# Sixteen Residues of Helix Against a STAS/SEC14 SurfaceThe surface this binder covers is a shallow patch built from the target's N-terminal strands, the loops between them and part of a helix. Nonpolar and aromatic side chains sit in the middle, with charged groups around them. The target is a STAS/SEC14 domain-containing protein from Actinomycetes, and the binder is a minibinder of 81 residues. Each effect described here comes from an interface score given by a structure prediction model; the structures are modelled too, and nothing was measured.

Target sequence: MIEVVSTPDGLVSVWASGKVEKHEWEQVTDSVNGAMSQHGQVSLYADLSDLESMSPGAILEDVRFSLKSLTDLNRLGRVAVVTDSTLTEKATAASSRVFSDLDAKVFGQDEAAEARRWVQLERTEGL

Starting binder sequence: SGGEREALRREIRRLERVLGMYGRLVDFLEDYVAELRARPDAGSPKTQAAIALTQREIAEAKRMMVDLRREIRELKRRLAA

In the starting model, most contacts come from sixteen residues of the binder's first helix, Arg17 to Tyr32. Phe28 sits among the target's Leu11, Ser13, Trp15, Tyr45 and Arg116. Met21 and Leu25 also meet Trp15, while Arg24 pairs with the target's Asp47 and Asp50. Further along, Glu35 pairs with the target's Arg116 and Arg39 with its Asp9. The second helix adds little beyond Ala50 against the target's Pro8.

## Trial 1: Y32Q

Can a polar side chain replace the tyrosine near the end of helix 1? Tyr32 touches only the target's Thr7. With glutamine, predicted affinity rises, and Y32Q joins the running best. Gln32 is modelled hydrogen bonding to the target's Arg116 and Gln120, so its polarity probably suits these neighbors better than an aromatic ring does.

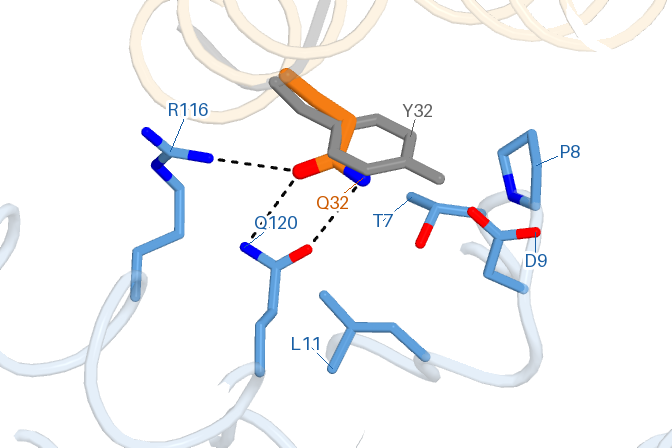
Y32Q, with the old side chain in gray, the new one in orange and target residues including Thr7, Arg116 and Gln120 in blue. These views use one predicted model apiece and draw its polar contacts as dashes; the text follows the consensus of the predictions, so the two can differ.

## Trial 2: R24S

Does helix 1 need its arginine at position 24? Arg24 forms salt bridges with the target's Asp47 and Asp50 and hydrogen bonds to Ser49. The serine version is a far poorer predicted binder, and the running best stands. Ser24 is left with only marginal contact with Trp15 and the two aspartates, probably because it is short and uncharged.

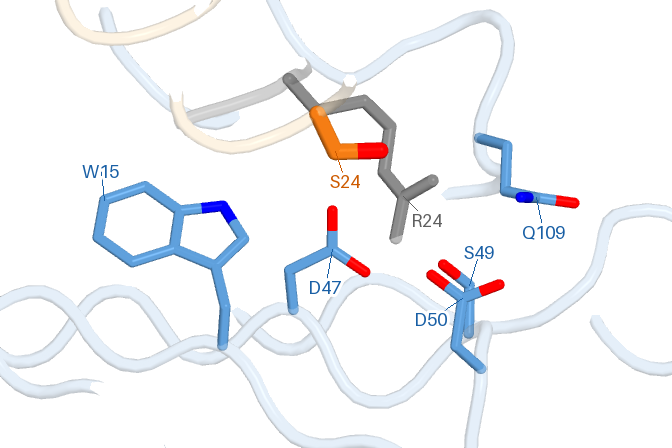
R24S beside the target's Asp47, Ser49 and Asp50.

## Trial 3: M21Y

Is there room for a larger, aromatic residue at position 21? In the running best, Met21 lies against the target's Met1, Trp15 and Ala16. Tyrosine is predicted to be severely damaging, so it is dropped. The model can't place this variant reliably, which leaves no new contacts to read; the bulk of the ring may be the problem.

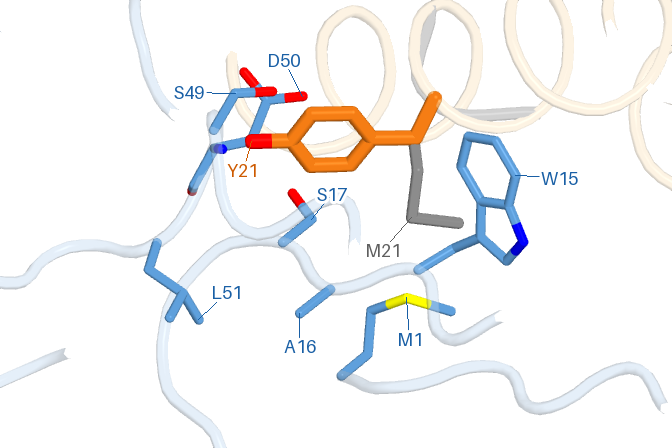
M21Y laid onto the earlier design's pose, near the target's Met1, Trp15 and Ala16.

## Trial 4: V18Q

How much does the valine at position 18 matter? Its one contact is with the target's Met1. Glutamine is predicted to be tolerated, with the score about level, and the running best keeps valine. Gln18 still rests on Met1, so this spot seems to ask little of the side chain's polarity.

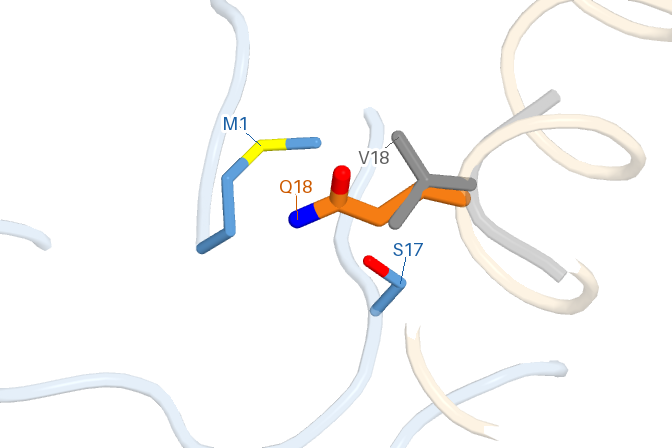
V18Q beside the target's Met1 and Ser17.

## Trial 5: L25E/R37K/R39S

What happens when three positions change together? Leu25 lies on the target's Val5 and Trp15, Arg37 has no steady contact, and Arg39 pairs with the target's Asp9. The triple mutant is much less likely to bind, by the model, and isn't kept. No reliable placement comes back. A negative charge near the target's Glu3 and the loss of Arg39's positive charge could both hurt, but the trial can't separate them.

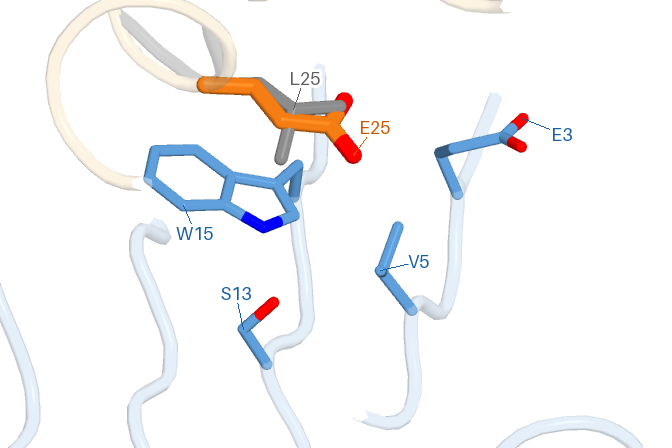
L25E laid onto the earlier design's pose, near the target's Glu3, Val5 and Trp15.

## Trial 6: F28E

Could the phenylalanine at the center of the interface give way to a charged residue? Phe28 touches the target's Leu11, Ser13, Trp15, Tyr45 and Arg116. Predicted affinity falls steeply with glutamate, and Phe28 stays. The model loses its confident placement, presumably because a charged side chain is a poor substitute for an aromatic one among Leu11, Trp15 and Tyr45.

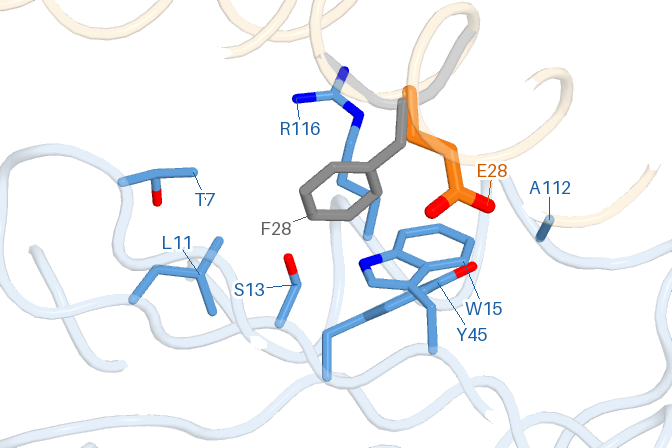
F28E laid onto the earlier design's pose, near the target's Leu11, Trp15, Tyr45 and Arg116.

## Trial 7: V18M/G20R

Can the early part of helix 1 do more? Val18 touches the target's Met1, and Gly20 has no steady contact. Together, the two mutations are predicted to be advantageous, and both enter the running best. Met18 keeps the Met1 contact, while Arg20 gains a salt bridge with the target's Asp50. That added charge pairing is a plausible source of the gain, though the pair was never split.

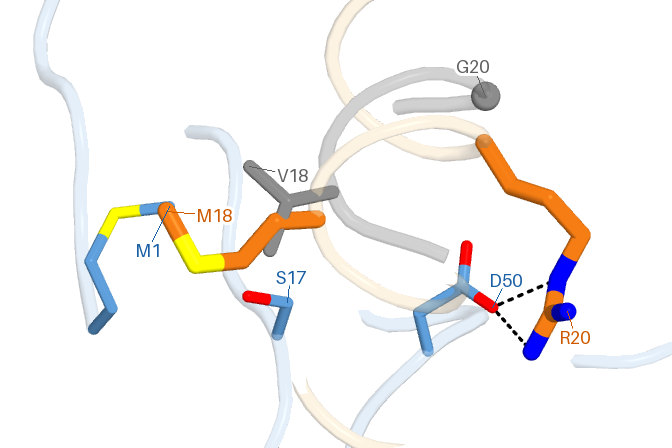
V18M and G20R beside the target's Met1, Ser17 and Asp50.

## Trial 8: M18L/A50L

Would leucine serve at both of these positions? Met18 rests on the target's Met1, and Ala50, on helix 2, on its Pro8. The double mutant is inferior by the score, and the running best is unchanged. Yet both leucines keep their contacts, the backbone at Leu18 gains a hydrogen bond to the target's Ser17, and Leu36 newly reaches Pro8. The contacts don't explain the drop.

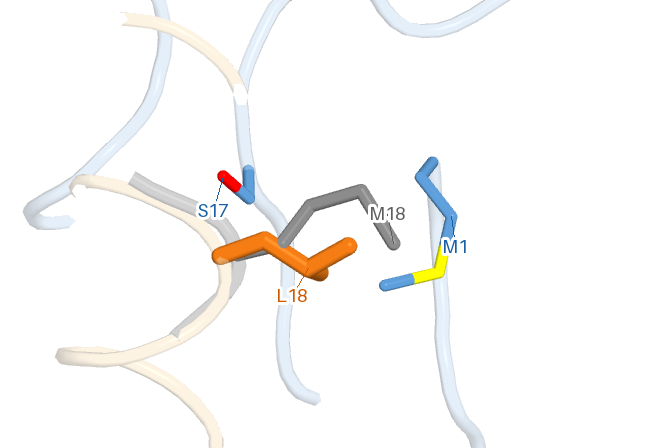
M18L beside the target's Met1 and Ser17.

## Trial 9: M18V/Y22K/L25K

What do two lysines bring to helix 1, with valine back at position 18? Met18 touches the target's Met1; Tyr22 touches Met1 and Glu3, with a hydrogen bond to Glu3; Leu25 covers Val5 and Trp15. The trio is a better predicted binder and becomes the running best. Lys22 and Lys25 both form salt bridges with Glu3, and Lys25 stays against Trp15. Opposite charges probably help, though the trial alone doesn't say which mutation matters most.

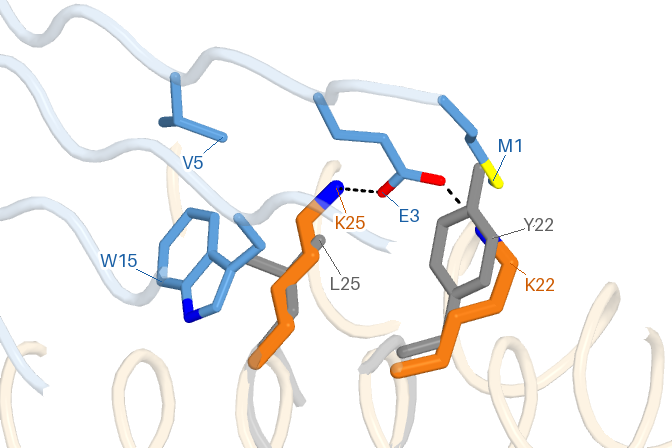
Y22K and L25K around the target's Glu3, Val5 and Trp15.

## Trial 10: A49M

Can a longer side chain on helix 2 make more of the target's Pro8? Ala49 makes only slight contact there. Methionine leaves the prediction essentially unchanged, so it isn't carried forward. Met49 does settle against Pro8, and Leu53 joins it, but this extra nonpolar contact seems to be worth little.

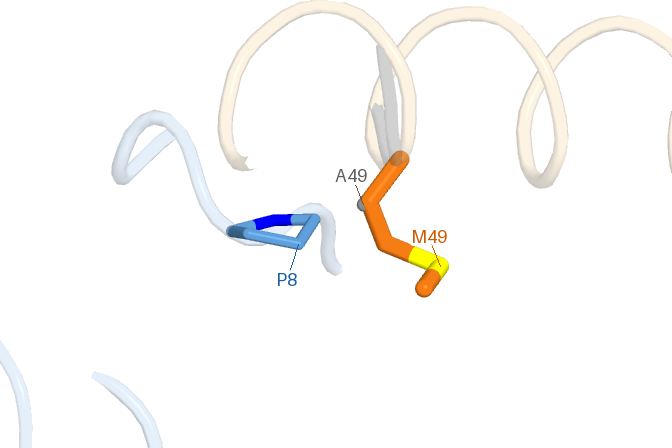
A49M beside the target's Pro8.

## Trial 11: M21Q

Does position 21 accept a polar side chain of moderate size? In the running best, Met21 touches the target's Glu3, Trp15, Ala16 and Ser17. Glutamine is less likely to bind, by the model, and methionine remains. Gln21 keeps Trp15 and hydrogen bonds to the backbone of Ala16, but the other contacts go. The new hydrogen bond probably doesn't repay the lost nonpolar contact.

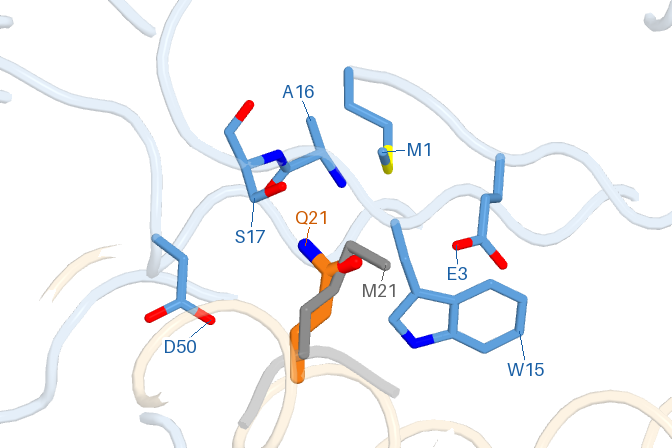
M21Q beside the target's Glu3, Trp15, Ala16 and Ser17.

## Trial 12: F28V

If position 28 stays nonpolar, can it be smaller? Phe28 still holds its five neighbors: Leu11, Ser13, Trp15, Tyr45 and Arg116. Valine is predicted to be strongly damaging, and the running best holds. Val28 keeps Trp15, Tyr45 and Arg116 but loses Leu11 and Ser13, and nearby Gln32 gives up its hydrogen bond to Arg116. Valine is probably too small to fill the space.

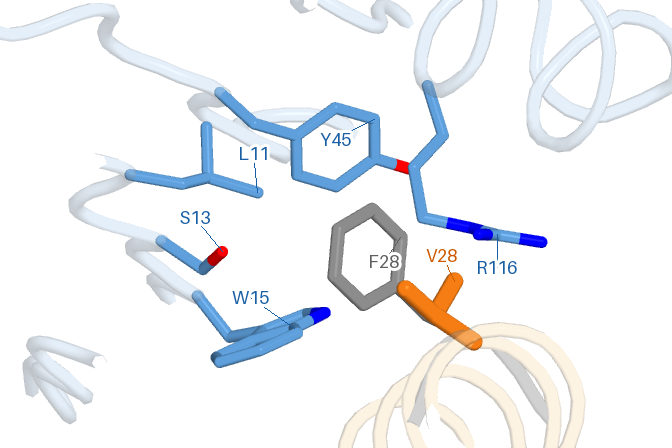
F28V among the target's Leu11, Ser13, Trp15, Tyr45 and Arg116.

## Trial 13: F28P/E57Q

What about proline at position 28, with glutamine replacing Glu57 on helix 2? Phe28 has the same five neighbors, and Glu57 lies against the target's Val5. This pair is far inferior by the score and is set aside. Pro28 reaches only Trp15 and Arg116, while Gln57 keeps Val5. The missing aromatic ring is the likelier cause, although the two mutations weren't tested apart.

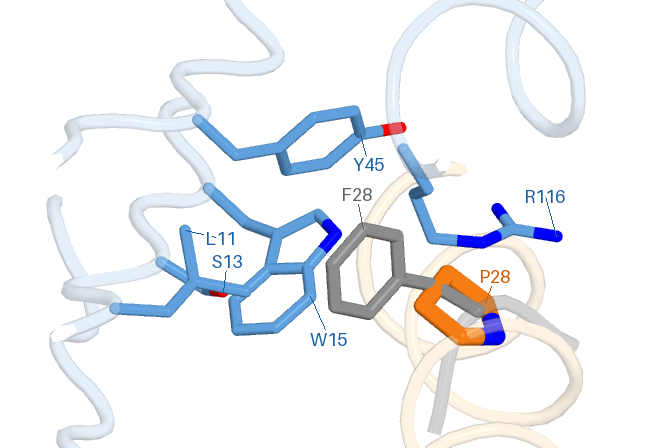
F28P among the target's Leu11, Trp15, Tyr45 and Arg116.

## Trial 14: K25L

Is lysine really preferable to leucine at position 25? Lys25 pairs with the target's Glu3 and lies along Trp15. Going back to leucine lowers predicted affinity, so lysine stays. Leu25 regains Val5 and keeps Trp15, but the salt bridge is gone. With only this position changed, the result favors lysine here, most likely for its charge.

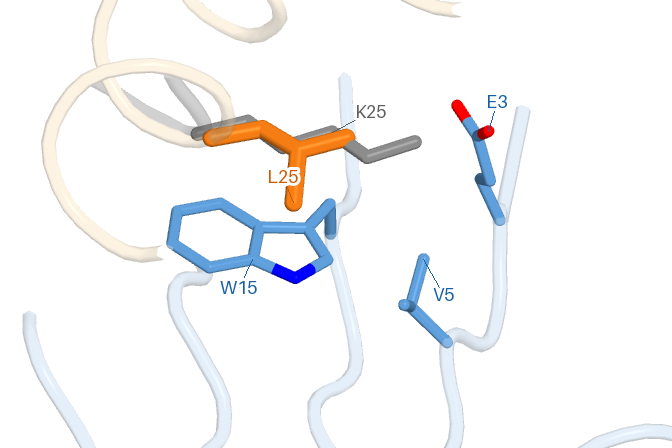
K25L beside the target's Glu3, Val5 and Trp15.

## Trial 15: D31E

Can a longer acid at position 31 make better use of the target's Arg116? Asp31 already lies against that arginine. Glutamate is a poorer predicted binder, and aspartate is retained. Oddly, Glu31 gains a salt bridge with Arg116. Contacts are lost elsewhere, including Gln32 with Leu11 and Arg39 with Gln120, but whether they account for the result is unclear.

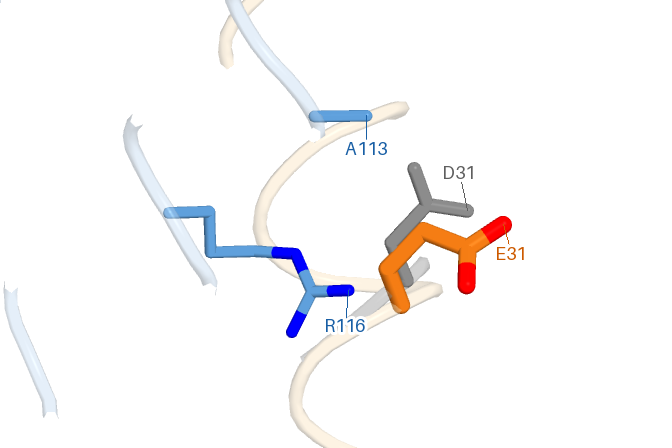
D31E beside the target's Ala113 and Arg116.

## Trial 16: R20L/M21F/A50I

Do three nonpolar replacements improve the fit? Arg20 pairs with the target's Asp50, Met21 touches Glu3, Trp15, Ala16 and Ser17, and Ala50 meets Asp9. The combination is predicted to be severely damaging, and the running best is kept. The model finds no dependable placement. Losing Arg20's charge may contribute, but the three effects can't be separated.

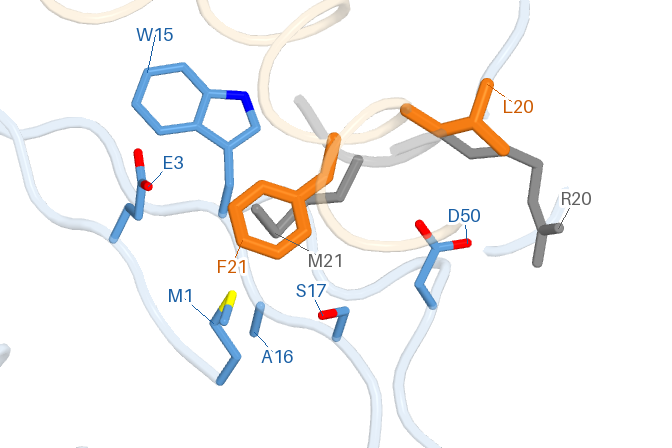
R20L and M21F near the target's Trp15, Ala16, Ser17 and Asp50.

## The overall best

The best design is the one from the M18V/Y22K/L25K trial. Compared with the start, it carries G20R, Y22K, L25K and Y32Q, with Val18 as it was originally. By the model, it is a far better binder than the starting design.

Final binder sequence: SGGEREALRREIRRLERVLRMKGRKVDFLEDQVAELRARPDAGSPKTQAAIALTQREIAEAKRMMVDLRREIRELKRRLAA

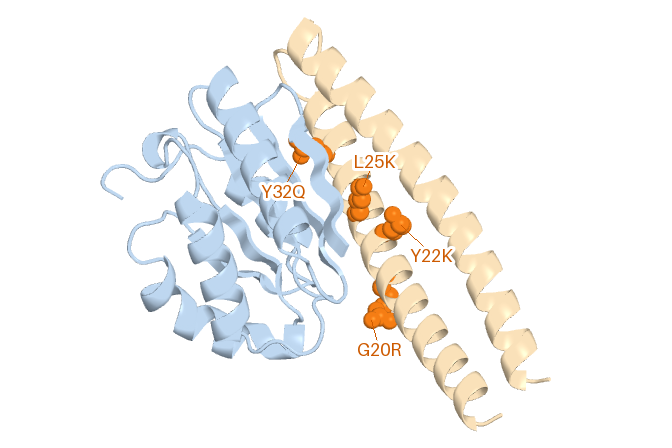
The whole final complex, with the target in pale blue, the binder in pale orange and the side chains that differ from the start as orange spheres.

## What this target wants from a binder

The predictions favor a first helix with an aromatic anchor at position 28. Phenylalanine fits among the target's Leu11, Ser13, Trp15, Tyr45 and Arg116, and glutamate, valine and a proline tested alongside E57Q all do far worse. Position 21 favors methionine: glutamine costs something, tyrosine much more, and phenylalanine appeared only in a failed combination.

Around that core, the predictions favor charges that complement the target's. Arg24 matters greatly opposite Asp47 and Asp50. Arg20 probably helps at Asp50, and Lys22 at Glu3, though neither was isolated. Lys25 has firmer support, since leucine alone does worse there. Near Arg116, glutamine suits position 32 and aspartate is preferred to glutamate at 31.

Position 18 is more forgiving, and extra nonpolar bulk at 49 brings no clear gain. Larger residues at 50 appeared only in combinations that scored worse, so doubt remains there. What to avoid, by these predictions, is losing the ring at 28, putting an aromatic at 21, removing the positive charge at 24, or placing a negative charge near Glu3. New contacts alone are no guarantee of a better prediction, as D31E shows.